Side-chain changes in a nanobody designed against TnpV

The starting design was a nanobody of 117 residues with no confidently predicted way of sitting on its target, the transposon-encoded protein TnpV from Thomasclavelia cocleata. All structures and binding effects here were computed, not measured.

Target sequence: MINKDNTNNKIQFEKIGDIYYPVFNDMQPSLGFYAKKRKEYLKKYYPHQYVQLLKDKQYKKRLFILNCYCEQLYQKRKEKILKRYTTISKTQLKNISTEIQMNTLNEYVYQTKEVIFDGKDFKISE

Starting nanobody: QVQLVESGGGLVQAGGSLRLSCAASGIKFRYLTMAWYRQDPGKQRALVARIGNLGFTYYDDSVKGRFTISRDNAKNTVHLQMNSLKPEDTAVYYCNAEDLARDEDYWGQGTQVTVSS

Predicted starting complex, target first:
């Protein structure tokens, strides 16, 4: 286990909504696939919004939480859909997985407004 | 309220065709996974065909090449074209909508398909 401070690298968990997440710290090297896609999307299409968000000390943590949620949601949706098939080809599996991933990206990542986790669901800010 | 209304069922001779339709209301259709299930007496509903919101399809092996699922997002409808029907295709067919964002399923009332020899 990794402690949060620089002298102890134990991983601690916190509850956000009904889900336990690893505690975020500034020394984490990667925020994950969905966080990367969110940053790329804002940087390319909404650079002024992106610059303002970089000034927010909590932005990196919010990206990490968003990524963790999206990864869990992707796996949950994939498992739920796959239970409905008697047989599935490799091509069909790739297509369905791509569809679930794109839906997750469109719902939570490719959004013009900031998406906020309220403990249960992500909401578009305002 | 969410409603799924099936139509197009009925009695048909073996080798014939039917086109089932399902009209959805009260929900954002373009984000749903739509499907047709069948139910035999005393059994659980079984997936026949599925179409996702991006248009990717799945068919049970027993209906491949004979059935075609399609969707019309402008009209909020899903269809099942059933060709080369066999007596074993006789069942109650249900329209299903899955809303993955809300983790909810919606079901129609079912439509009887009967294929006589």
């Amino acid at each position: 286990m990794i402690n949060k401070d620089n002298t102890n690298n134990k991983i601690q968990f916190e509850k956000i909504g009904d889900i336990y997440y690893p505690v975020f710290n500034d020394m984490q090297p990667s925020l994950g696939f969905y966080a990367k896609k969110r940053k790329e999307y804002l940087k390319k299409y909404y650079p002024h919004q992106y610059v303002q968000l970089l000034k927010d000390k909590q932005y990196k943590k919010r990206l990490f939480i968003l990524n963790c949620y999206c990864e869990q949601l992707y796996q949950k949706r994939k498992e739920k859909i796959l239970k409905r098939y008697t047989t599935i080809s490799k091509t069909q599996l790739k297509n369905i997985s791509t569809e679930i991933q794109m839906n997750t990206l469109n719902e939570y990542v490719y959004q013009t407004k900031e998406v906020i986790f309220d403990g249960k669901d992500f909401k578009i800010s305002e | 309220q969410v409603q799924l209304v099936e139509s197009g069922g009925g009695l048909v001779q073996a080798g014939g065709s039917l086109r089932l339709s399902c009209a959805a209301s009260g929900i954002k259709f373009r984000y749903l996974t739509m499907a047709w299930y069948r139910q035999d007496p005393g059994k659980q509903r079984a997936l026949v065909a599925r179409i996702g919101n991006l248009g990717f399809t799945y068919y049970d092996d027993s209906v491949k090449g004979r059935f075609t699922i399609s969707r019309d997002n402008a009209k909020n409808t899903v269809h099942l074209q059933m060709n080369s029907l066999k007596p074993e295709d006789t069942a109650v067919y249900y329209c299903n909508a899955e809303d993955l964002a809300r983790d909810e399923d919606y079901w129609g009332q079912g439509t009887q398909v009967t294929v006589s020899s």

Residues are numbered sequentially along each chain, not by an antibody scheme. Each trial made one change to the parent, the best design up to that point.

Trial 1 changed tyrosine 58 to methionine in CDR2, and the predicted verdict was improved binding. The binder now had a defined pose, with Met58 lying against the target's loop residues Tyr85 and Ile88 and helical Gln92 and Ile96. A flexible, nonpolar chain probably suited this largely hydrophobic patch better than a rigid ring. The variant became the parent.

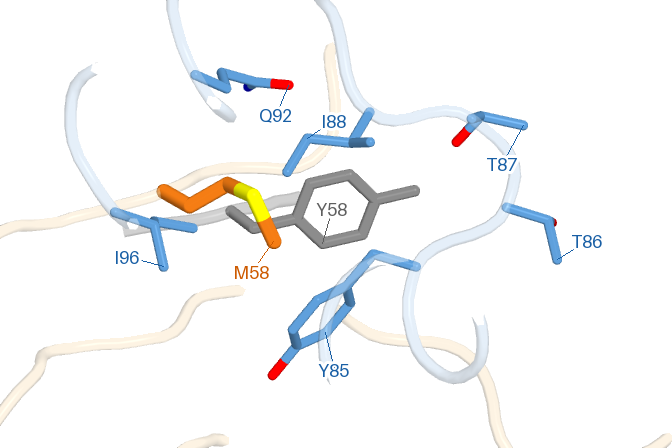
Tyrosine 58 (old side chain, gray) to methionine (new, orange), with target residues including Tyr85, Ile88, Gln92 and Ile96 in blue. Only one of the repeated predictions is pictured each time, with dashes for its possible hydrogen bonds; some don't hold up in repeat predictions, and the text doesn't count them.

In trial 2, with arginine 50 changed to valine in CDR2, the binder was predicted to bind far less tightly. Arg50 had rested on the target's Ile96 and formed a salt bridge with its Glu99. Valine offered neither reach nor charge, which may explain why the pose became uncertain.

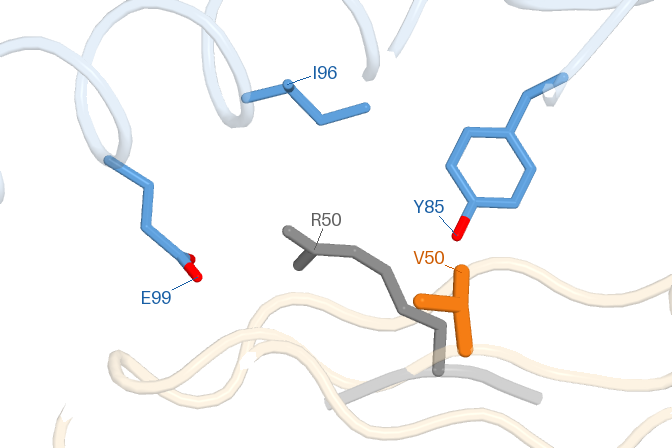
Arginine 50 to valine, with the target's Tyr85, Ile96 and Glu99.

Trial 3 changed aspartate 103 to tyrosine in CDR3, which was estimated to diminish binding greatly. Asp103 had lain against the target's helical Lys80 in a salt bridge. A bulky, neutral ring could not replace that charge pairing, and no reliable pose remained.

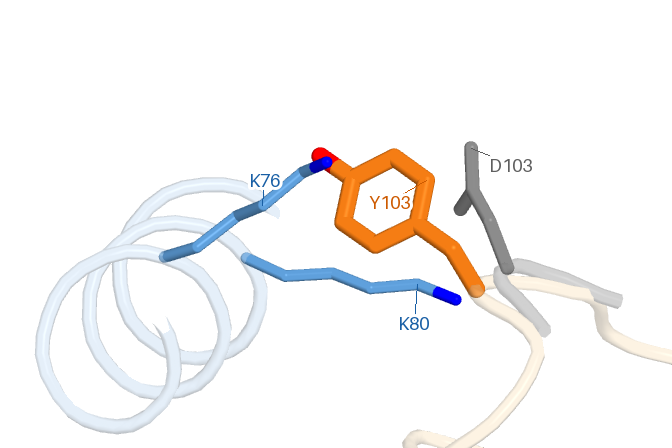
Aspartate 103 to tyrosine, with the target's Lys76 and Lys80.

Trial 4 changed phenylalanine 56 to arginine in CDR2, and the parent was by far the better predicted binder. Phe56 had covered the target's Asn95, Glu99 and Met102, with a backbone hydrogen bond to Glu99. Arginine left the pose unresolved despite the nearby acid, suggesting a need for nonpolar packing here.

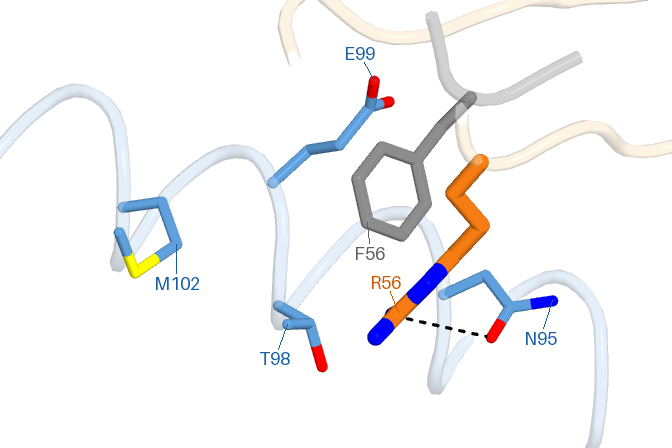
Phenylalanine 56 to arginine, with the target's Asn95, Thr98, Glu99 and Met102.

Trial 5, asparagine 53 to glutamine in CDR2, was classed as about neutral for predicted affinity. Both amides hydrogen-bonded to the target's Asn103, so the extra length seemed tolerable, although contacts shifted at the binder's Leu54 and Leu100. The parent was kept.

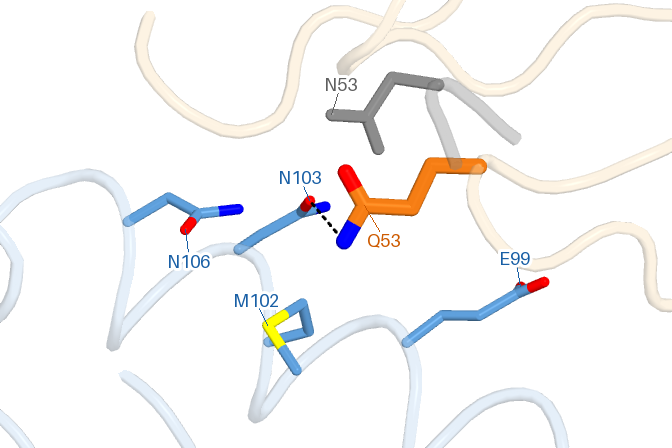
Asparagine 53 to glutamine, with the target's Glu99, Met102, Asn103 and Asn106.

In trial 6, aspartate 105 to glycine in CDR3, the computed strength of binding shrank sharply. Asp105 had formed a salt bridge with the target's helical Arg84. The variant could not be placed with confidence, plausibly because that anchor was gone.

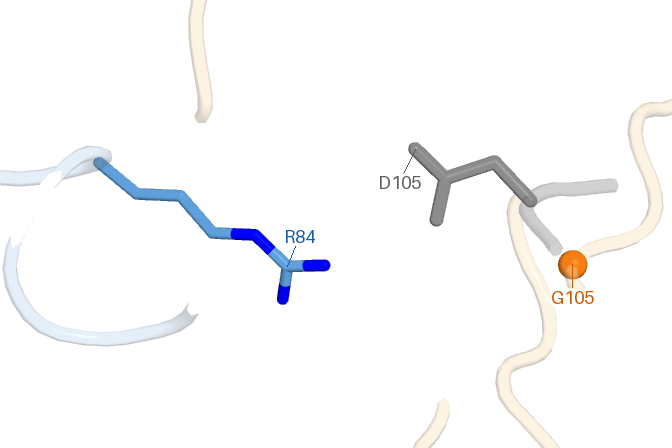
Aspartate 105 to glycine, with the target's Arg84.

Trial 7 changed glycine 52 to arginine in CDR2, and the predicted verdict was greatly reduced binding. Gly52 had only grazed the target's Glu99, so lost contacts hardly explained the loss of a defined pose. There may have been no room for a long side chain.

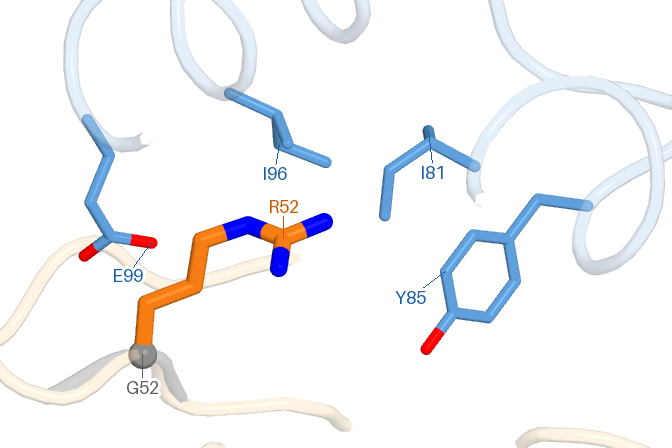
Glycine 52 to arginine, laid onto the parent's pose, with the target's Ile81, Tyr85, Ile96 and Glu99.

In trial 8, with glycine 55 changed to isoleucine in CDR2, the binder was expected to bind much less tightly. Gly55 also just brushed the target's Glu99, yet the variant had no dependable pose. Perhaps the loop needed a backbone shape that beta-branched isoleucine adopts poorly.

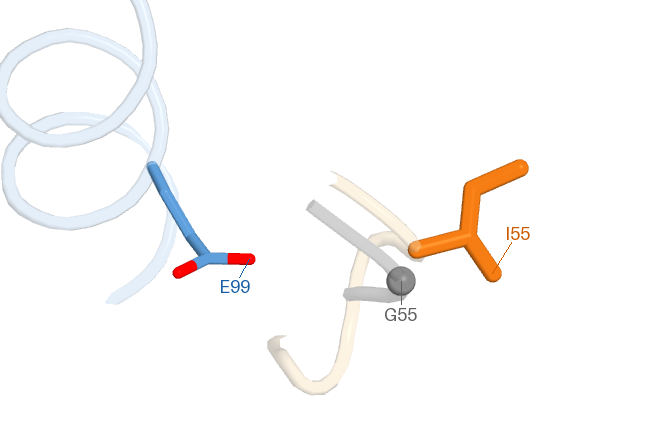
Glycine 55 to isoleucine, with the target's Glu99.

Trial 9 changed glutamate 98 to tyrosine in CDR3, which was estimated to boost binding. Glu98 had packed against the target's Arg84 and formed a salt bridge with it; Tyr98 kept only the packing. Hydrogen bonds from the binder's Tyr37 to Arg84 and from its Leu100 backbone to Lys80 also disappeared. The contacts alone did not explain the gain, though aromatic rings can stack favorably on arginine. This variant became the parent.

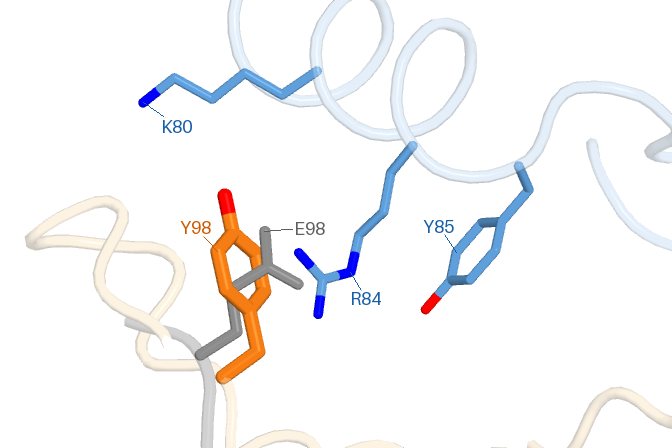
Glutamate 98 to tyrosine, with the target's Lys80, Arg84 and Tyr85.

Trial 10 changed tyrosine 98 to phenylalanine, and neither design was clearly the better predicted binder. Both rings lay against the target's Arg84, implying that the hydroxyl mattered little. The target's Lys80 regained its hydrogen bond with the binder's Leu100 backbone but lost packing from Asp103. Tyr98 stayed.

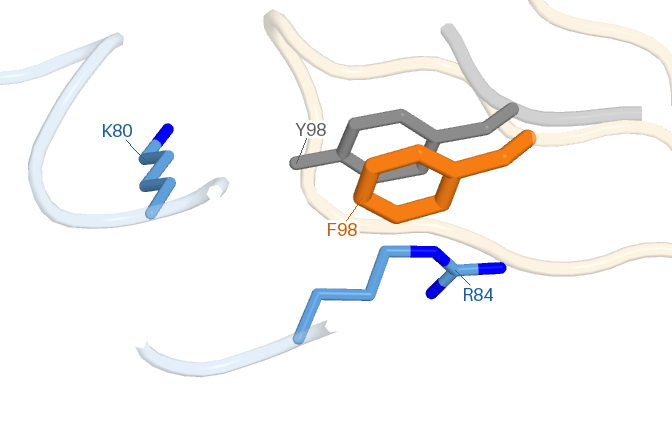
Tyrosine 98 to phenylalanine, with the target's Lys80 and Arg84.

Trial 11, leucine 54 to asparagine in CDR2, was classed as reducing predicted affinity. Leu54 had touched the target's Glu99, Met102 and Asn103, whereas Asn54 touched only Glu99. The backbone hydrogen bonds from binder positions 54 and 56 to Glu99 both vanished. A few contacts appeared elsewhere, but the smaller, polar side chain apparently seated the loop less well on this helix.

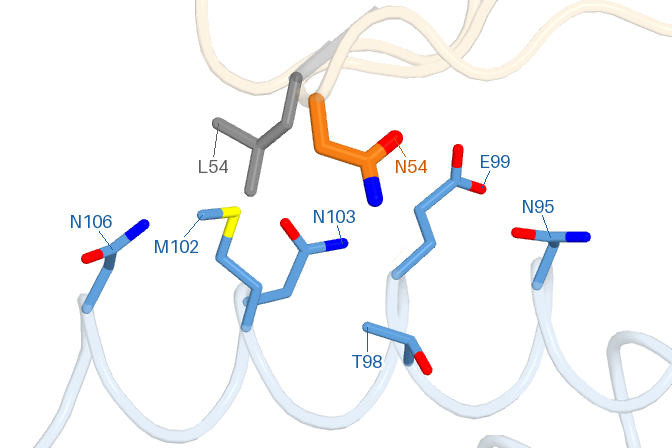
Leucine 54 to asparagine, with target residues including Glu99, Met102 and Asn103.

In trial 12, glycine 55 to asparagine, the computed strength of binding persisted. Asn55, like glycine, made only glancing contact with the target's Glu99. Asparagine readily adopts glycine-like turn conformations, which could explain why it was tolerated where isoleucine was not. Gly55 was retained.

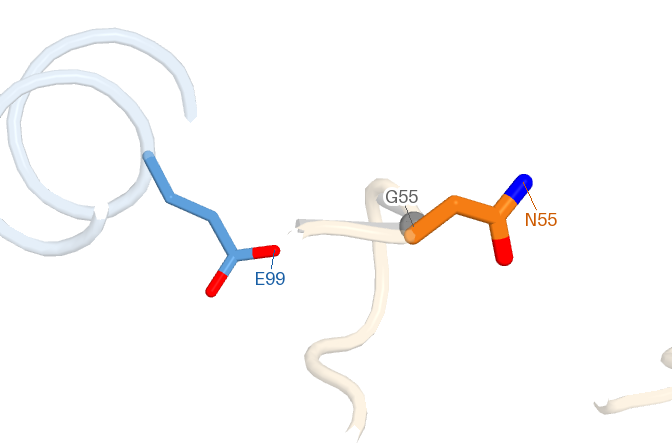
Glycine 55 to asparagine, with the target's Glu99.

Trial 13 changed phenylalanine 56 to valine, and the predicted verdict was improved binding. Val56 gave up the ring's contacts with the target's Thr98 and Met102 but reached Ile96, while still touching Asn95 and Glu99 and keeping the backbone hydrogen bond. Taken with the arginine result, this suggested that a compact, nonpolar group fitted best. The variant became the parent.

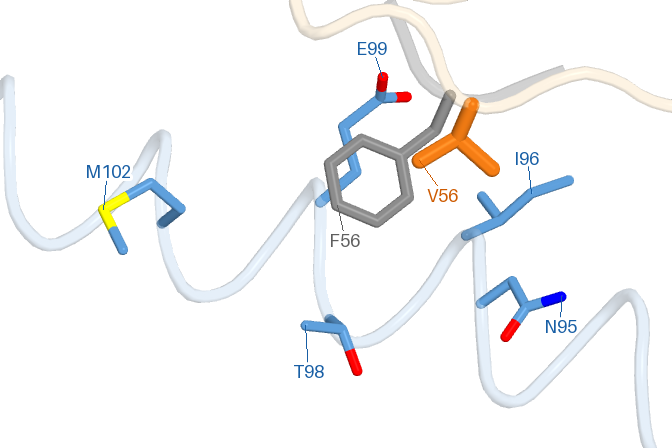
Phenylalanine 56 to valine, with the target's Asn95, Ile96, Thr98, Glu99 and Met102.

In trial 14, with aspartate 105 changed to asparagine, the binder was predicted to bind less tightly. The salt bridge to the target's Arg84 became a hydrogen bond, and the binder's Met58 lost touch with Ile96. Since the two side chains are similar in shape, charge was the likely difference.

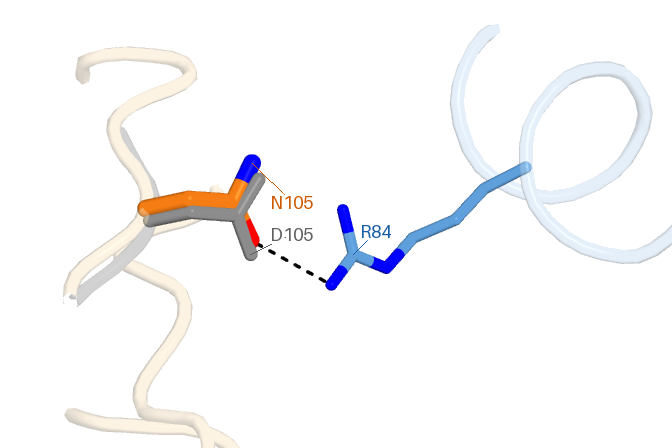
Aspartate 105 to asparagine, with the target's Arg84.

Trial 15 changed aspartate 105 to serine, which was estimated to diminish binding. Ser105 scarcely reached the target's Arg84, and the binder's Met58 again left Ile96. Glycine, asparagine and serine had each fallen short of aspartate, consistent with a need for negative charge.

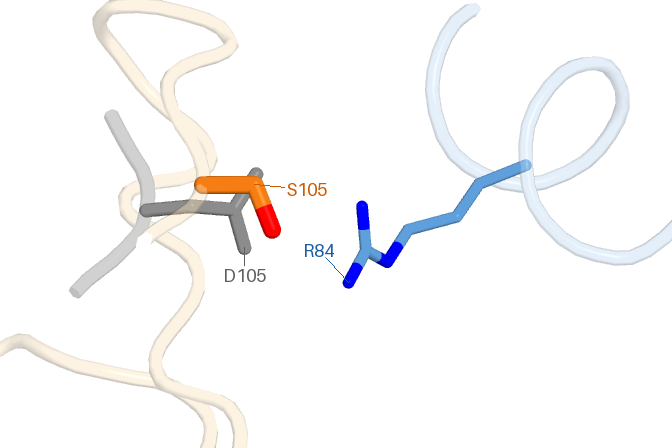
Aspartate 105 to serine, with the target's Arg84.

Trial 16 changed alanine 101 to serine in CDR3, and neither design was predicted to be appreciably better. Ala101 had skimmed the target's Arg77 and Lys80, while Ser101 hydrogen-bonded to Arg77. Such a bond at the interface's edge may merely replace one with water. The parent was kept.

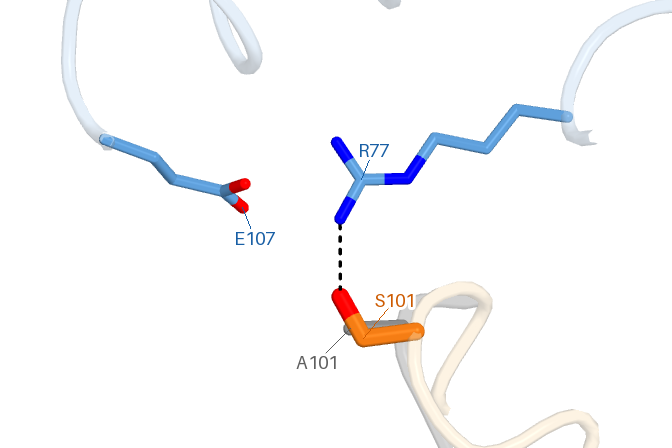
Alanine 101 to serine, with the target's Arg77 and Glu107.

Trial 17, leucine 100 to aspartate in CDR3, was classed as about neutral for predicted affinity. Leu100 had nestled against the target's Arg77, Lys80 and Ile100. Asp100 instead formed salt bridges with Arg77 and Lys80 and a backbone hydrogen bond to Lys80. The charge pairing seemed to offset the lost packing, and Leu100 stayed.

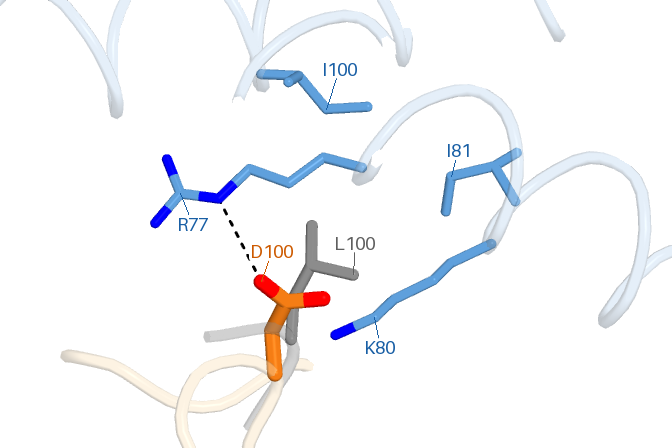
Leucine 100 to aspartate, with the target's Arg77, Lys80, Ile81 and Ile100.

The best design overall came from trial 13 and carried three changes: tyrosine 58 to methionine, glutamate 98 to tyrosine and phenylalanine 56 to valine. It was predicted to bind far better than the starting design, with moderate confidence in the modelled interface.

Final nanobody: QVQLVESGGGLVQAGGSLRLSCAASGIKFRYLTMAWYRQDPGKQRALVARIGNLGVTMYDDSVKGRFTISRDNAKNTVHLQMNSLKPEDTAVYYCNAYDLARDEDYWGQGTQVTVSS

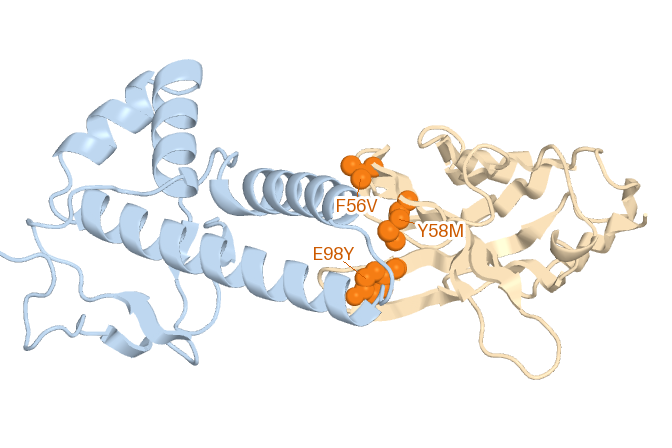
The whole final complex, with the target pale blue, the binder pale orange and the side chains that differ from the start as orange spheres.

The predictions favored a binder that covered two helical stretches of TnpV and the loop between them. On the stretch from the target's Asn95 to Asn103, they favored Arg50 paired with Glu99, nonpolar Leu54 and compact Val56 with their backbones bonded to Glu99, and an amide at binder position 53 facing Asn103. Flexible Met58 suited the patch formed by the target's Tyr85, Ile88, Gln92 and Ile96. On the basic stretch, they favored the binder's Asp103 beside Lys80, and Asp105 and an aromatic ring at position 98 against Arg84, while position 100 accepted leucine or aspartate.

The changes to avoid, by these predictions, were removing the charge at binder positions 50, 103 or 105, placing arginine at 52 or 56, placing isoleucine at 55, and exchanging Leu54 for a small polar residue. Adding polar bonds to the target's Arg77 brought no clear predicted gain.